Mutating a nanobody against a DUF971 domain-containing protein

The starting design is a 124-residue nanobody that meets its target, a DUF971 domain-containing protein from an Ignavibacteria bacterium, with its CDR2 and CDR3 loops. Structures and effects on binding are presumably reasonable computed guesses, not measured results.

Target sequence: MAPIQIKIKEKKYLYIKWQDSTESSVRLTSLRRICPCAMCSEERLKQGKDYIPIYNDDQVAVLNVKMVGYYGINVHWKDGHKLGIYEYDLLRRIAEQQR

Starting nanobody: QVQLVESGGGLVQAGGSLKVSCAASGRTFSNYGMAWFRQAPGKEREFVSGIISKDFIDYADSVKGRFTISRDNTKNTVSLQMDSLKPEDTAVYYCAANGEGSLVLDDEENFAYWGQGTQVTVSS

Predicted complex (target, then binder):
């Protein structure tokens, strides 16, 4: 299920409209916290379940969003972090958990 | 090099229709996002519509339902069909291409290539 529209809304949300016309809205802070890259994954394992990160503005500001194959997107953050490839299923799960 | 050339602008009565087109020369943009922005006198340039493919299209709320963007990769063109035109649609319309494959089409900072603009004037 591929995206047909992607926007950054209110500098707070990654908005995605999907092929089936459903919509997902993911808080940028959640998107950064759950970044699936190896560095972020290892850091989460070290921090424990109760850790709440505090981000500066550039860490949660999106510079760019690019397509990866037919299964995900790559998010480039203004702080220079760009290693996270978010599969479409992950994005939908993150959005559902925020409800 | 890549050049974007707009055409089709002009004067039209309110309620009328107009089609603007943008031709890219130099190379094919089949995988690039292309968009229309517009700027009225004394206002900031604003997003109108963008397209990556027939299945990835965006419209500003102010034009949704009245404007239709389309793309012809064999002719390397993007077009904007503007129906039910209003005086507030009066502006210079700019074609833009993002060059780096960004999926966020409504942010002008993601666009590396710009045309010179074409004037659209809607009389009341």
């Amino acid at each position: 299920m591929a995206p047909i529209q992607i926007k950054i809304k209110e500098k707070k949300y990654l908005y995605i409209k999907w092929q089936d016309s459903t919509e997902s809205s993911v808080r940028l802070t959640s998107l950064r916290r759950i970044c699936p890259c190896a560095m972020c994954s290892e850091e989460r394992l070290k921090q424990g379940k109760d850790y709440i990160p505090i981000y500066n503005d550039d860490q949660v500001a999106v510079l760019n969003v690019k397509m990866v194959g037919y299964y995900g997107i790559n998010v480039h953050w203004k702080d220079g972090h760009k290693l996270g490839i978010y599969e479409y299923d992950l994005l939908r799960r993150i959005a559902e958990q925020q409800r | 090099q890549v050049q974007l050339v707009e055409s089709g602008g002009g004067l039209v009565q309110a309620g009328g229709s107009l089609k603007v087109s943008c031709a890219a020369s130099g190379r094919t943009f089949s995988n690039y996002g292309m968009a229309w922005f517009r700027q009225a006198p004394g206002k900031e340039r604003e997003f109108v519509s963008g397209i990556i493919s027939k299945d990835f299209i965006d419209y500003a709320d102010s034009v949704k339902g009245r404007f239709t963007i389309s793309r012809d990769n064999t002719k390397n063109t993007v077009s904007l069909q503007m129906d039910s035109l209003k005086p507030e649609d009066t502006a210079v319309y700019y074609c833009a291409a993002n060059g780096e494959g960004s999926l966020v089409l409504d942010d002008e900072e993601n666009f590396a290539y710009w045309g010179q603009g074409t004037q659209v004037t809607v009389s009341s």

Numbering is sequential along each chain, not an antibody scheme. In CDR2, Phe56 lies across target residues Pro3 to Ile6, Ile57 makes a backbone hydrogen bond to Gln5, and Asp58 reaches Gln5 and Lys7. In CDR3, Ser102, Leu103 and Val104 follow the target strand from Asn64 to Met67. Each design is made from the running best and compared with it.

The first design changes Asp58 to Gly and Leu103 to Glu. Asp58 hydrogen-bonds to target Gln5 and forms a salt bridge with Lys7. Leu103 packs against Ile6, Val65, Lys66 and Met67 and pairs backbones with Val65. In the prediction, the mutations appear to impair binding severely. No reliable pose emerges. Losing a salt bridge and putting a charge on a largely hydrophobic patch could each be responsible.

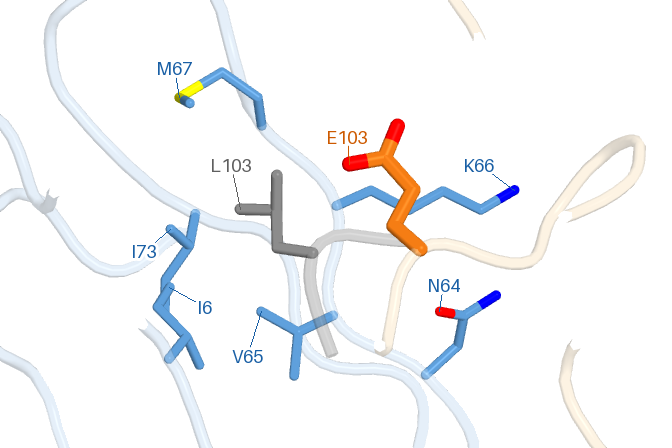
Leu103 to Glu, laid onto the earlier pose near target Ile6, Val65 and Met67, with the old side chain gray, the new one orange and target residues blue. These views use one predicted model apiece and draw its polar contacts as dashes; some don't hold up in repeat predictions, and the text doesn't count them.

Next comes Asp55 to Leu, at a CDR2 position that only grazes target Ile4. Bearing this substitution, the binder is predicted to bind with about unchanged strength. Leu55 brushes Ile4 and Gln19, probably too lightly for its hydrophobicity to count. The starting design remains the running best.

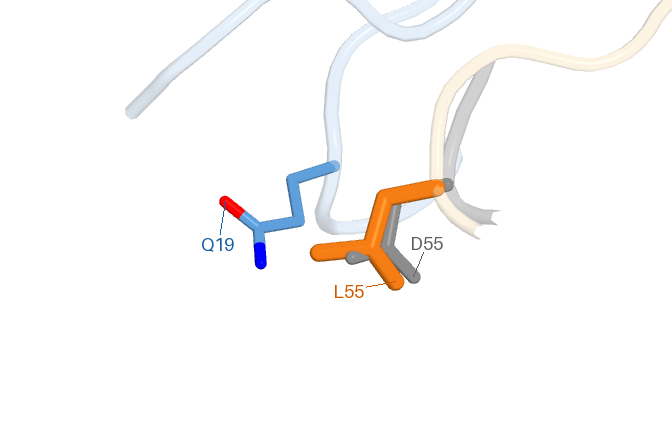
Asp55 to Leu, beside target Gln19.

Asp55 to Pro is then paired with Phe56 to Trp, changing both the residue that grazes target Ile4 and the ring covering Pro3 to Ile6. This form of the binder is expected to grip less tightly. Pro55 now rests on Ile4, and Trp56 keeps the ring's partners and adds Met67, so the contacts do not explain the loss. Proline's rigidity or the larger ring may strain the loop.

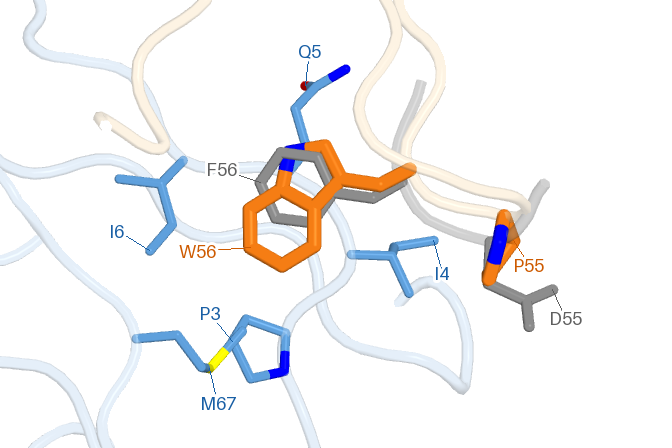
Phe56 to Trp and Asp55 to Pro, with target Pro3 to Ile6 and Met67.

In CDR3, Gly99 goes to Ala and Asn110 to Gln. Gly99 has no lasting contact with the target, and Asn110 just skims Leu63. When these are introduced, the modelled complex is tighter. Gln110 hydrogen-bonds to the Leu63 backbone, although the bonds from Asp58 to Gln5 and Ser102 to Asn64 drop out. Glutamine's extra reach may help, or Ala99, still off the interface, may steady the loop. Both are carried forward.

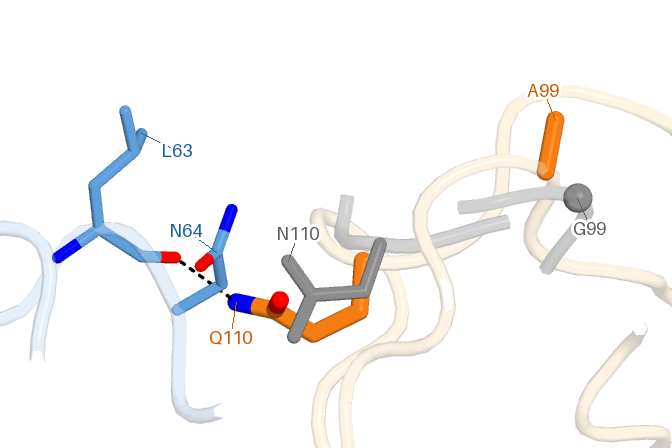
Asn110 to Gln and Gly99 to Ala, with target Leu63 and Asn64.

The next mutation is Val104 to Leu, where the valine packs only against target Val65. Think of it as a predicted upgrade to binding. Leu104 touches Ile6, Lys7, Ile8, Asn64 and Val65, spanning two target strands. The longer side chain seems to fill hydrophobic space that valine cannot reach, and it joins the running best.

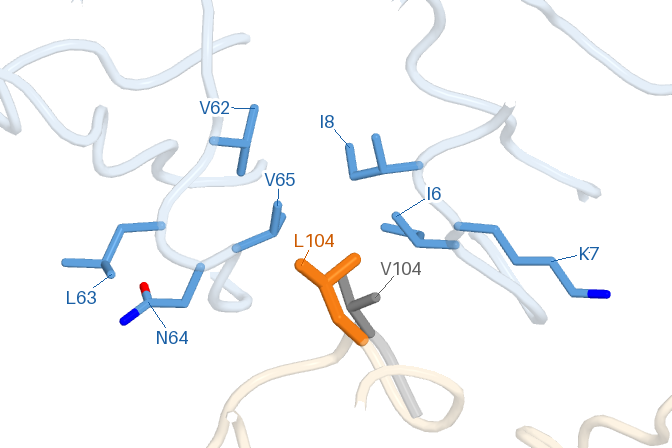
Val104 to Leu, among target Ile6 to Ile8 and Val62 to Val65.

Gly101 to Asn comes with Leu103 to Ser. Gly101 lightly touches target Val65 and Lys66, while Leu103 covers Ile6 and Val65 to Met67. The pair appears to impair modelled binding and is not kept. Asn101 adds no contact. Ser103 retains the backbone pairing with Val65 but packs only on Ile6, so lost hydrophobic cover is a likely cause.

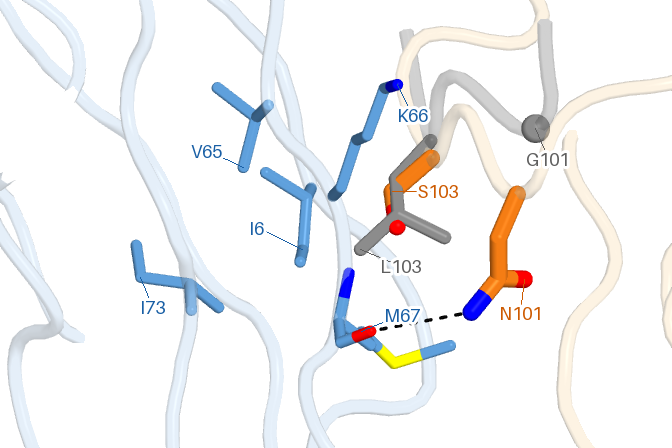
Leu103 to Ser and Gly101 to Asn, with target Ile6, Val65 to Met67 and Ile73.

Another design changes Ser102 to Gln and Leu104 to His. Ser102 at this stage only brushes target Asn64 and Val65, and Leu104 bridges the two strands. With these substitutions, the binder is predicted to bind far less strongly and has no dependable pose. A polar ring may sit badly among Ile6, Ile8 and Val65, though Gln102 could share the blame.

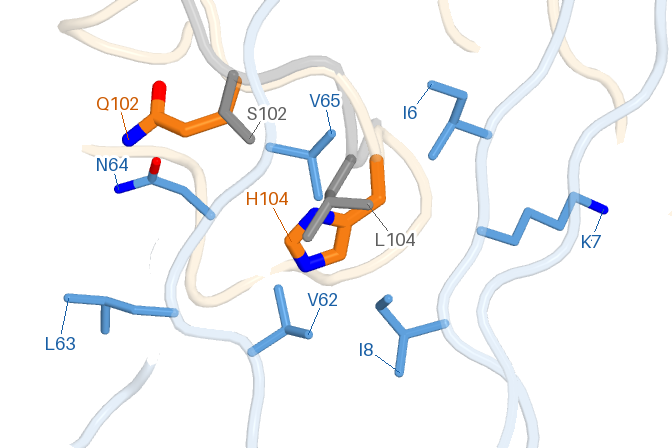
Leu104 to His and Ser102 to Gln, with target Ile6 to Ile8 and Val62 to Val65.

Gly101 to Ser is tried alone, at the position skimming target Val65 and Lys66. The Ser101 form is expected to grip about as tightly. Serine makes the same faint contacts, apparently adding nothing at the interface, and the running best is unchanged.

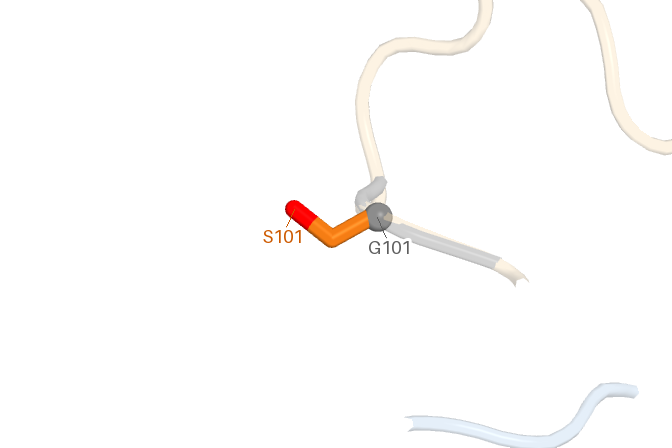
Gly101 to Ser, with no target residue close enough to be drawn.

Gly101 to Ser returns alongside Asn98 to Gln, at a CDR3 position with no steady hold on the target. With both introduced, the computed complex is tighter, and it becomes the running best. Gln98 stays off the interface, but Ser101 makes a backbone hydrogen bond to target Asn64 and Ser102 regains its bond there. Backbone bonds from Ile57 to Gln5 and Glu100 to Lys66 are lost. Since Ser101 alone was neutral, Gln98 seems to matter, by itself or with the serine, perhaps by reshaping the loop.

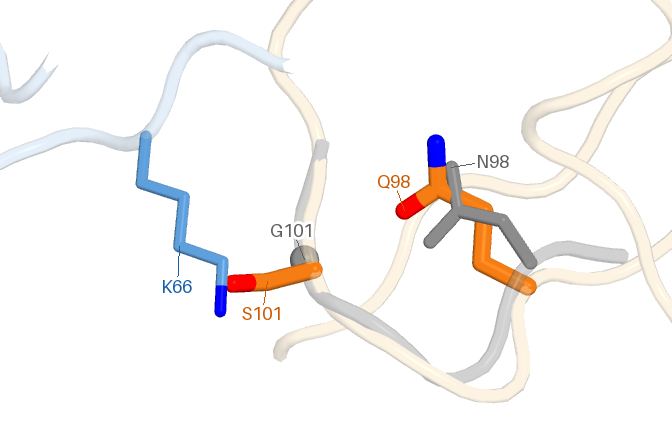
Gly101 to Ser and Asn98 to Gln, with target Lys66.

Phe56 to Met and Ser102 to Phe replace the ring on target Pro3 to Ile6 and a hydrogen bond to Asn64. Think of the pair as a predicted downgrade. Met56 packs only against Ile4 and Met67. Phe102 leans on Asn64 and Lys66 without the bond, and Ser101 and Leu104 also lose their hold on Asn64. Either site could account for the result.

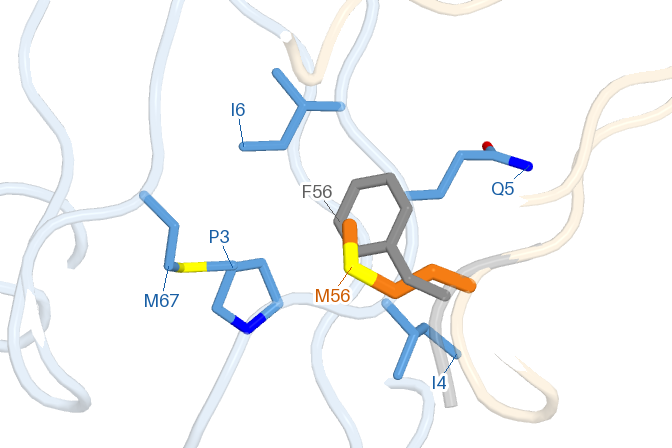
Phe56 to Met, with target Pro3 to Ile6 and Met67.

Ser102 to Ala removes just the hydroxyl from a residue hydrogen-bonded to target Asn64. In the model, this appears to impair binding greatly. Ala102 only grazes Asn64 and Val65, Ser101 loses its bond to Asn64, and Leu104 no longer packs there. A new backbone pairing of Ile57 with Ile4 does not compensate. Alanine perhaps offers too little of either polarity or reach to hold the loop against Asn64.

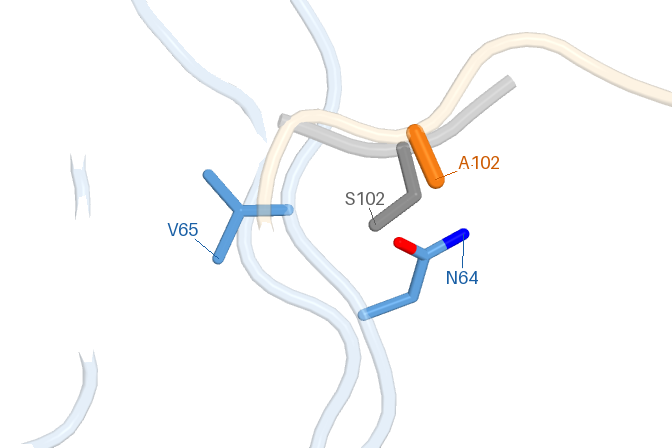
Ser102 to Ala, beside target Asn64 and Val65.

The following design takes Phe56 to Leu and Asp106 to Glu. Phe56 covers target Pro3 to Ile6, and Asp106 in CDR3 rests against Lys7. Bearing these substitutions, the binder is predicted to bind less strongly. Glu106 keeps the Lys7 contact, while Leu56, like methionine, reaches only Ile4 and Met67. This suggests that a flat ring covers the stretch better, though Glu106 may contribute to the loss.

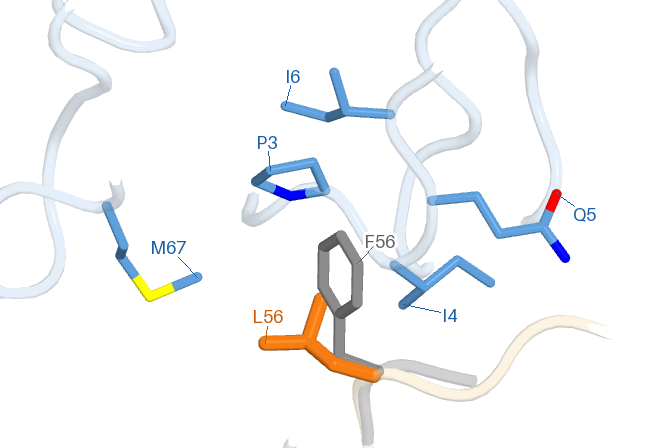
Phe56 to Leu, with target Pro3 to Ile6 and Met67.

Ile57 to Leu is combined with Leu104 to Ser. Ile57 now only skims target Ile4 and Gln5, and Leu104 packs across both strands. This form is expected to grip far less tightly. Leu57 behaves much as isoleucine did, but Ser104 merely brushes Ile6 and Val65. The vacated hydrophobic space is the likelier explanation.

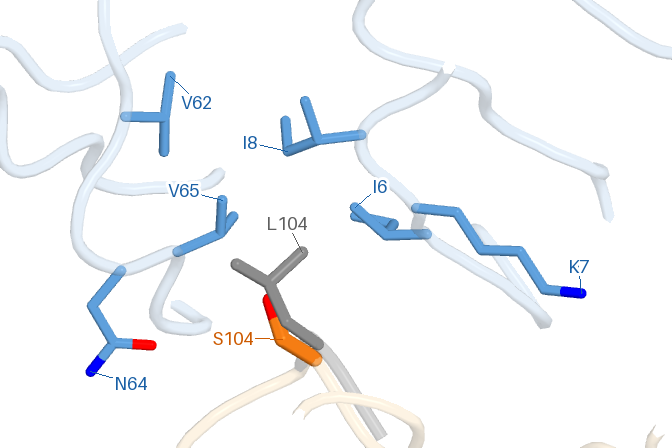
Leu104 to Ser, with target Ile6 to Ile8, Val62, Asn64 and Val65.

Leu103 to Ser and Leu104 to Ile alter the neighbours that together cover target Ile6 to Ile8 and Asn64 to Met67. When they are introduced, the predicted complex is much weaker. Ser103 keeps Ile6, Val65 and the backbone pairing but gives up Lys66 and Met67. Ile104 misses Asn64, and both Ser101 and Ser102 lose their bonds to it. The drop exceeds that of the earlier Ser103 design, hinting that leucine's shape matters at 104, though the other residues differ too.

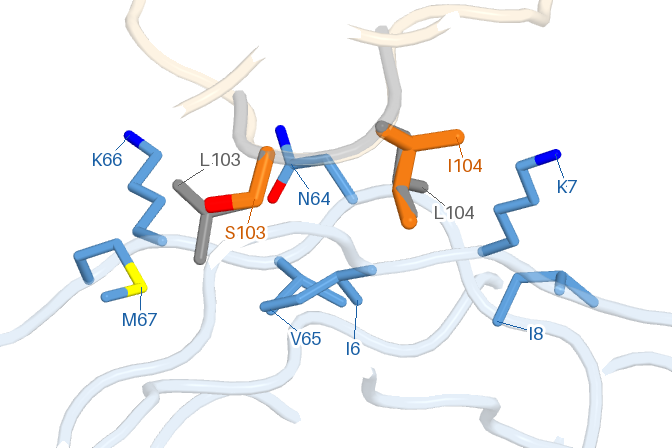
Leu104 to Ile and Leu103 to Ser, with target Ile6 to Ile8 and Asn64 to Met67.

Ser102 to Arg puts a long, charged side chain in place of the serine bonded to target Asn64. Think of it as roughly neutral for predicted binding; it is not carried forward. Arg102 packs against Asn64, while Ser101 and Leu104 lose the same contacts as with alanine. The hydrogen bonds are therefore not indispensable, and arginine's packing may stand in for them.

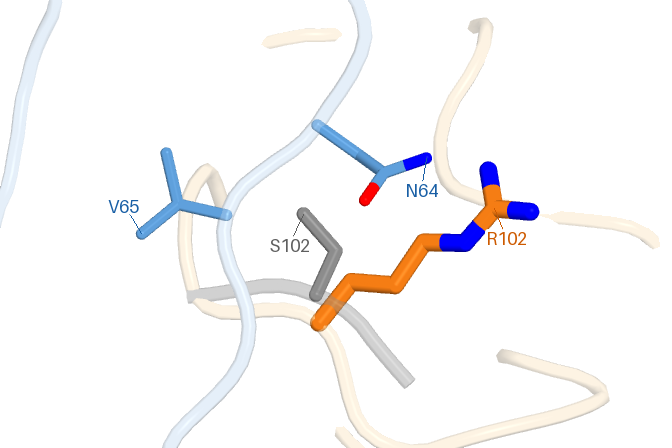
Ser102 to Arg, beside target Asn64 and Val65.

Asp55 to Tyr accompanies Ser101 to Leu. Asp55 grazes target Ile4, and Ser101 has its backbone hydrogen bond to Asn64. The mutations appear to impair computed binding. Tyr55 gains nothing, and Leu101 only brushes Asn64 and Lys66. Bulk at 101 may shift the backbone out of bonding range, though the tyrosine's effect is not separated.

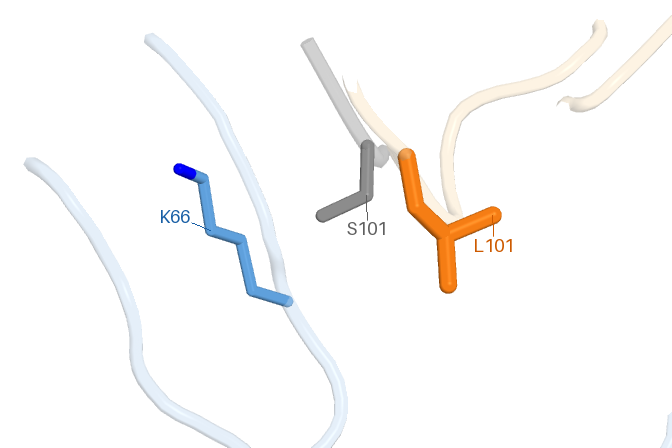
Ser101 to Leu, near target Lys66.

Ile57 to Val is paired with Leu104 to Ser, shortening the light contact with target Ile4 and Gln5 and the broad one across both strands. With these substitutions, the binder is predicted to bind far less strongly. No trustworthy pose is found. Both Ser104 designs fare badly with different conservative changes at 57, which points to the missing leucine.

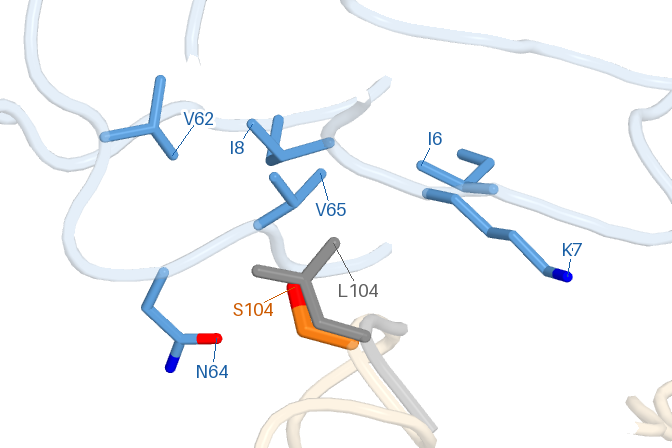
Leu104 to Ser, shown with target Ile6 to Ile8, Val62, Asn64 and Val65.

The best design overall carries Asn98 to Gln, Gly99 to Ala, Gly101 to Ser, Val104 to Leu and Asn110 to Gln, all in CDR3. It is predicted to bind far better than the start, with a confidently modelled interface.

Final nanobody: QVQLVESGGGLVQAGGSLKVSCAASGRTFSNYGMAWFRQAPGKEREFVSGIISKDFIDYADSVKGRFTISRDNTKNTVSLQMDSLKPEDTAVYYCAAQAESSLLLDDEEQFAYWGQGTQVTVSS

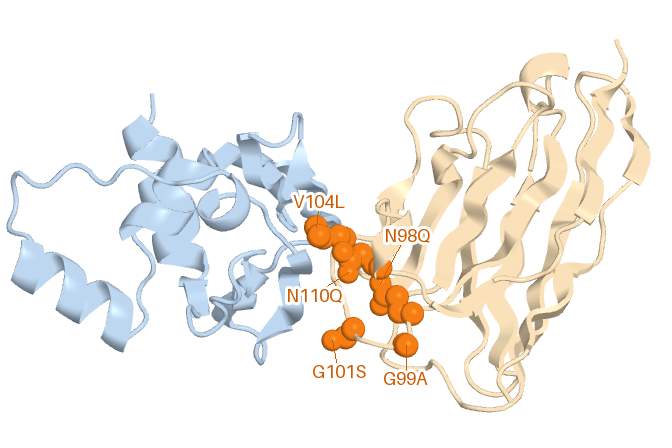
The whole final complex, with the target pale blue, the binder pale orange and side chains that differ from the start as orange spheres.

For this target, the predictions favor a hydrophobic core of binder Leu103 and Leu104 over target Ile6, Ile8, Val65 and Met67, with the backbone of 103 paired to Val65. Beside it they favor Phe56 across Pro3 to Ile6; designs with Trp, Met or Leu there score below the running best, though each carries a second mutation.

Around that core, the favored contacts are polar. Binder Ser101 and Ser102 bond to target Asn64, Gln110 reaches the Leu63 backbone, Asp58 holds Gln5 and Lys7, and Glu100 forms a salt bridge with Lys66. Gln98 and Ala99 may support the loop from behind. Leu at 55 and Arg at 102 are tolerated without gain, and the binder's framework Lys64 remains near target Lys17, an untested like-charge pairing. The predictions argue against small or polar side chains at 103 and 104, against alanine at 102, and more tentatively against bulk at 101.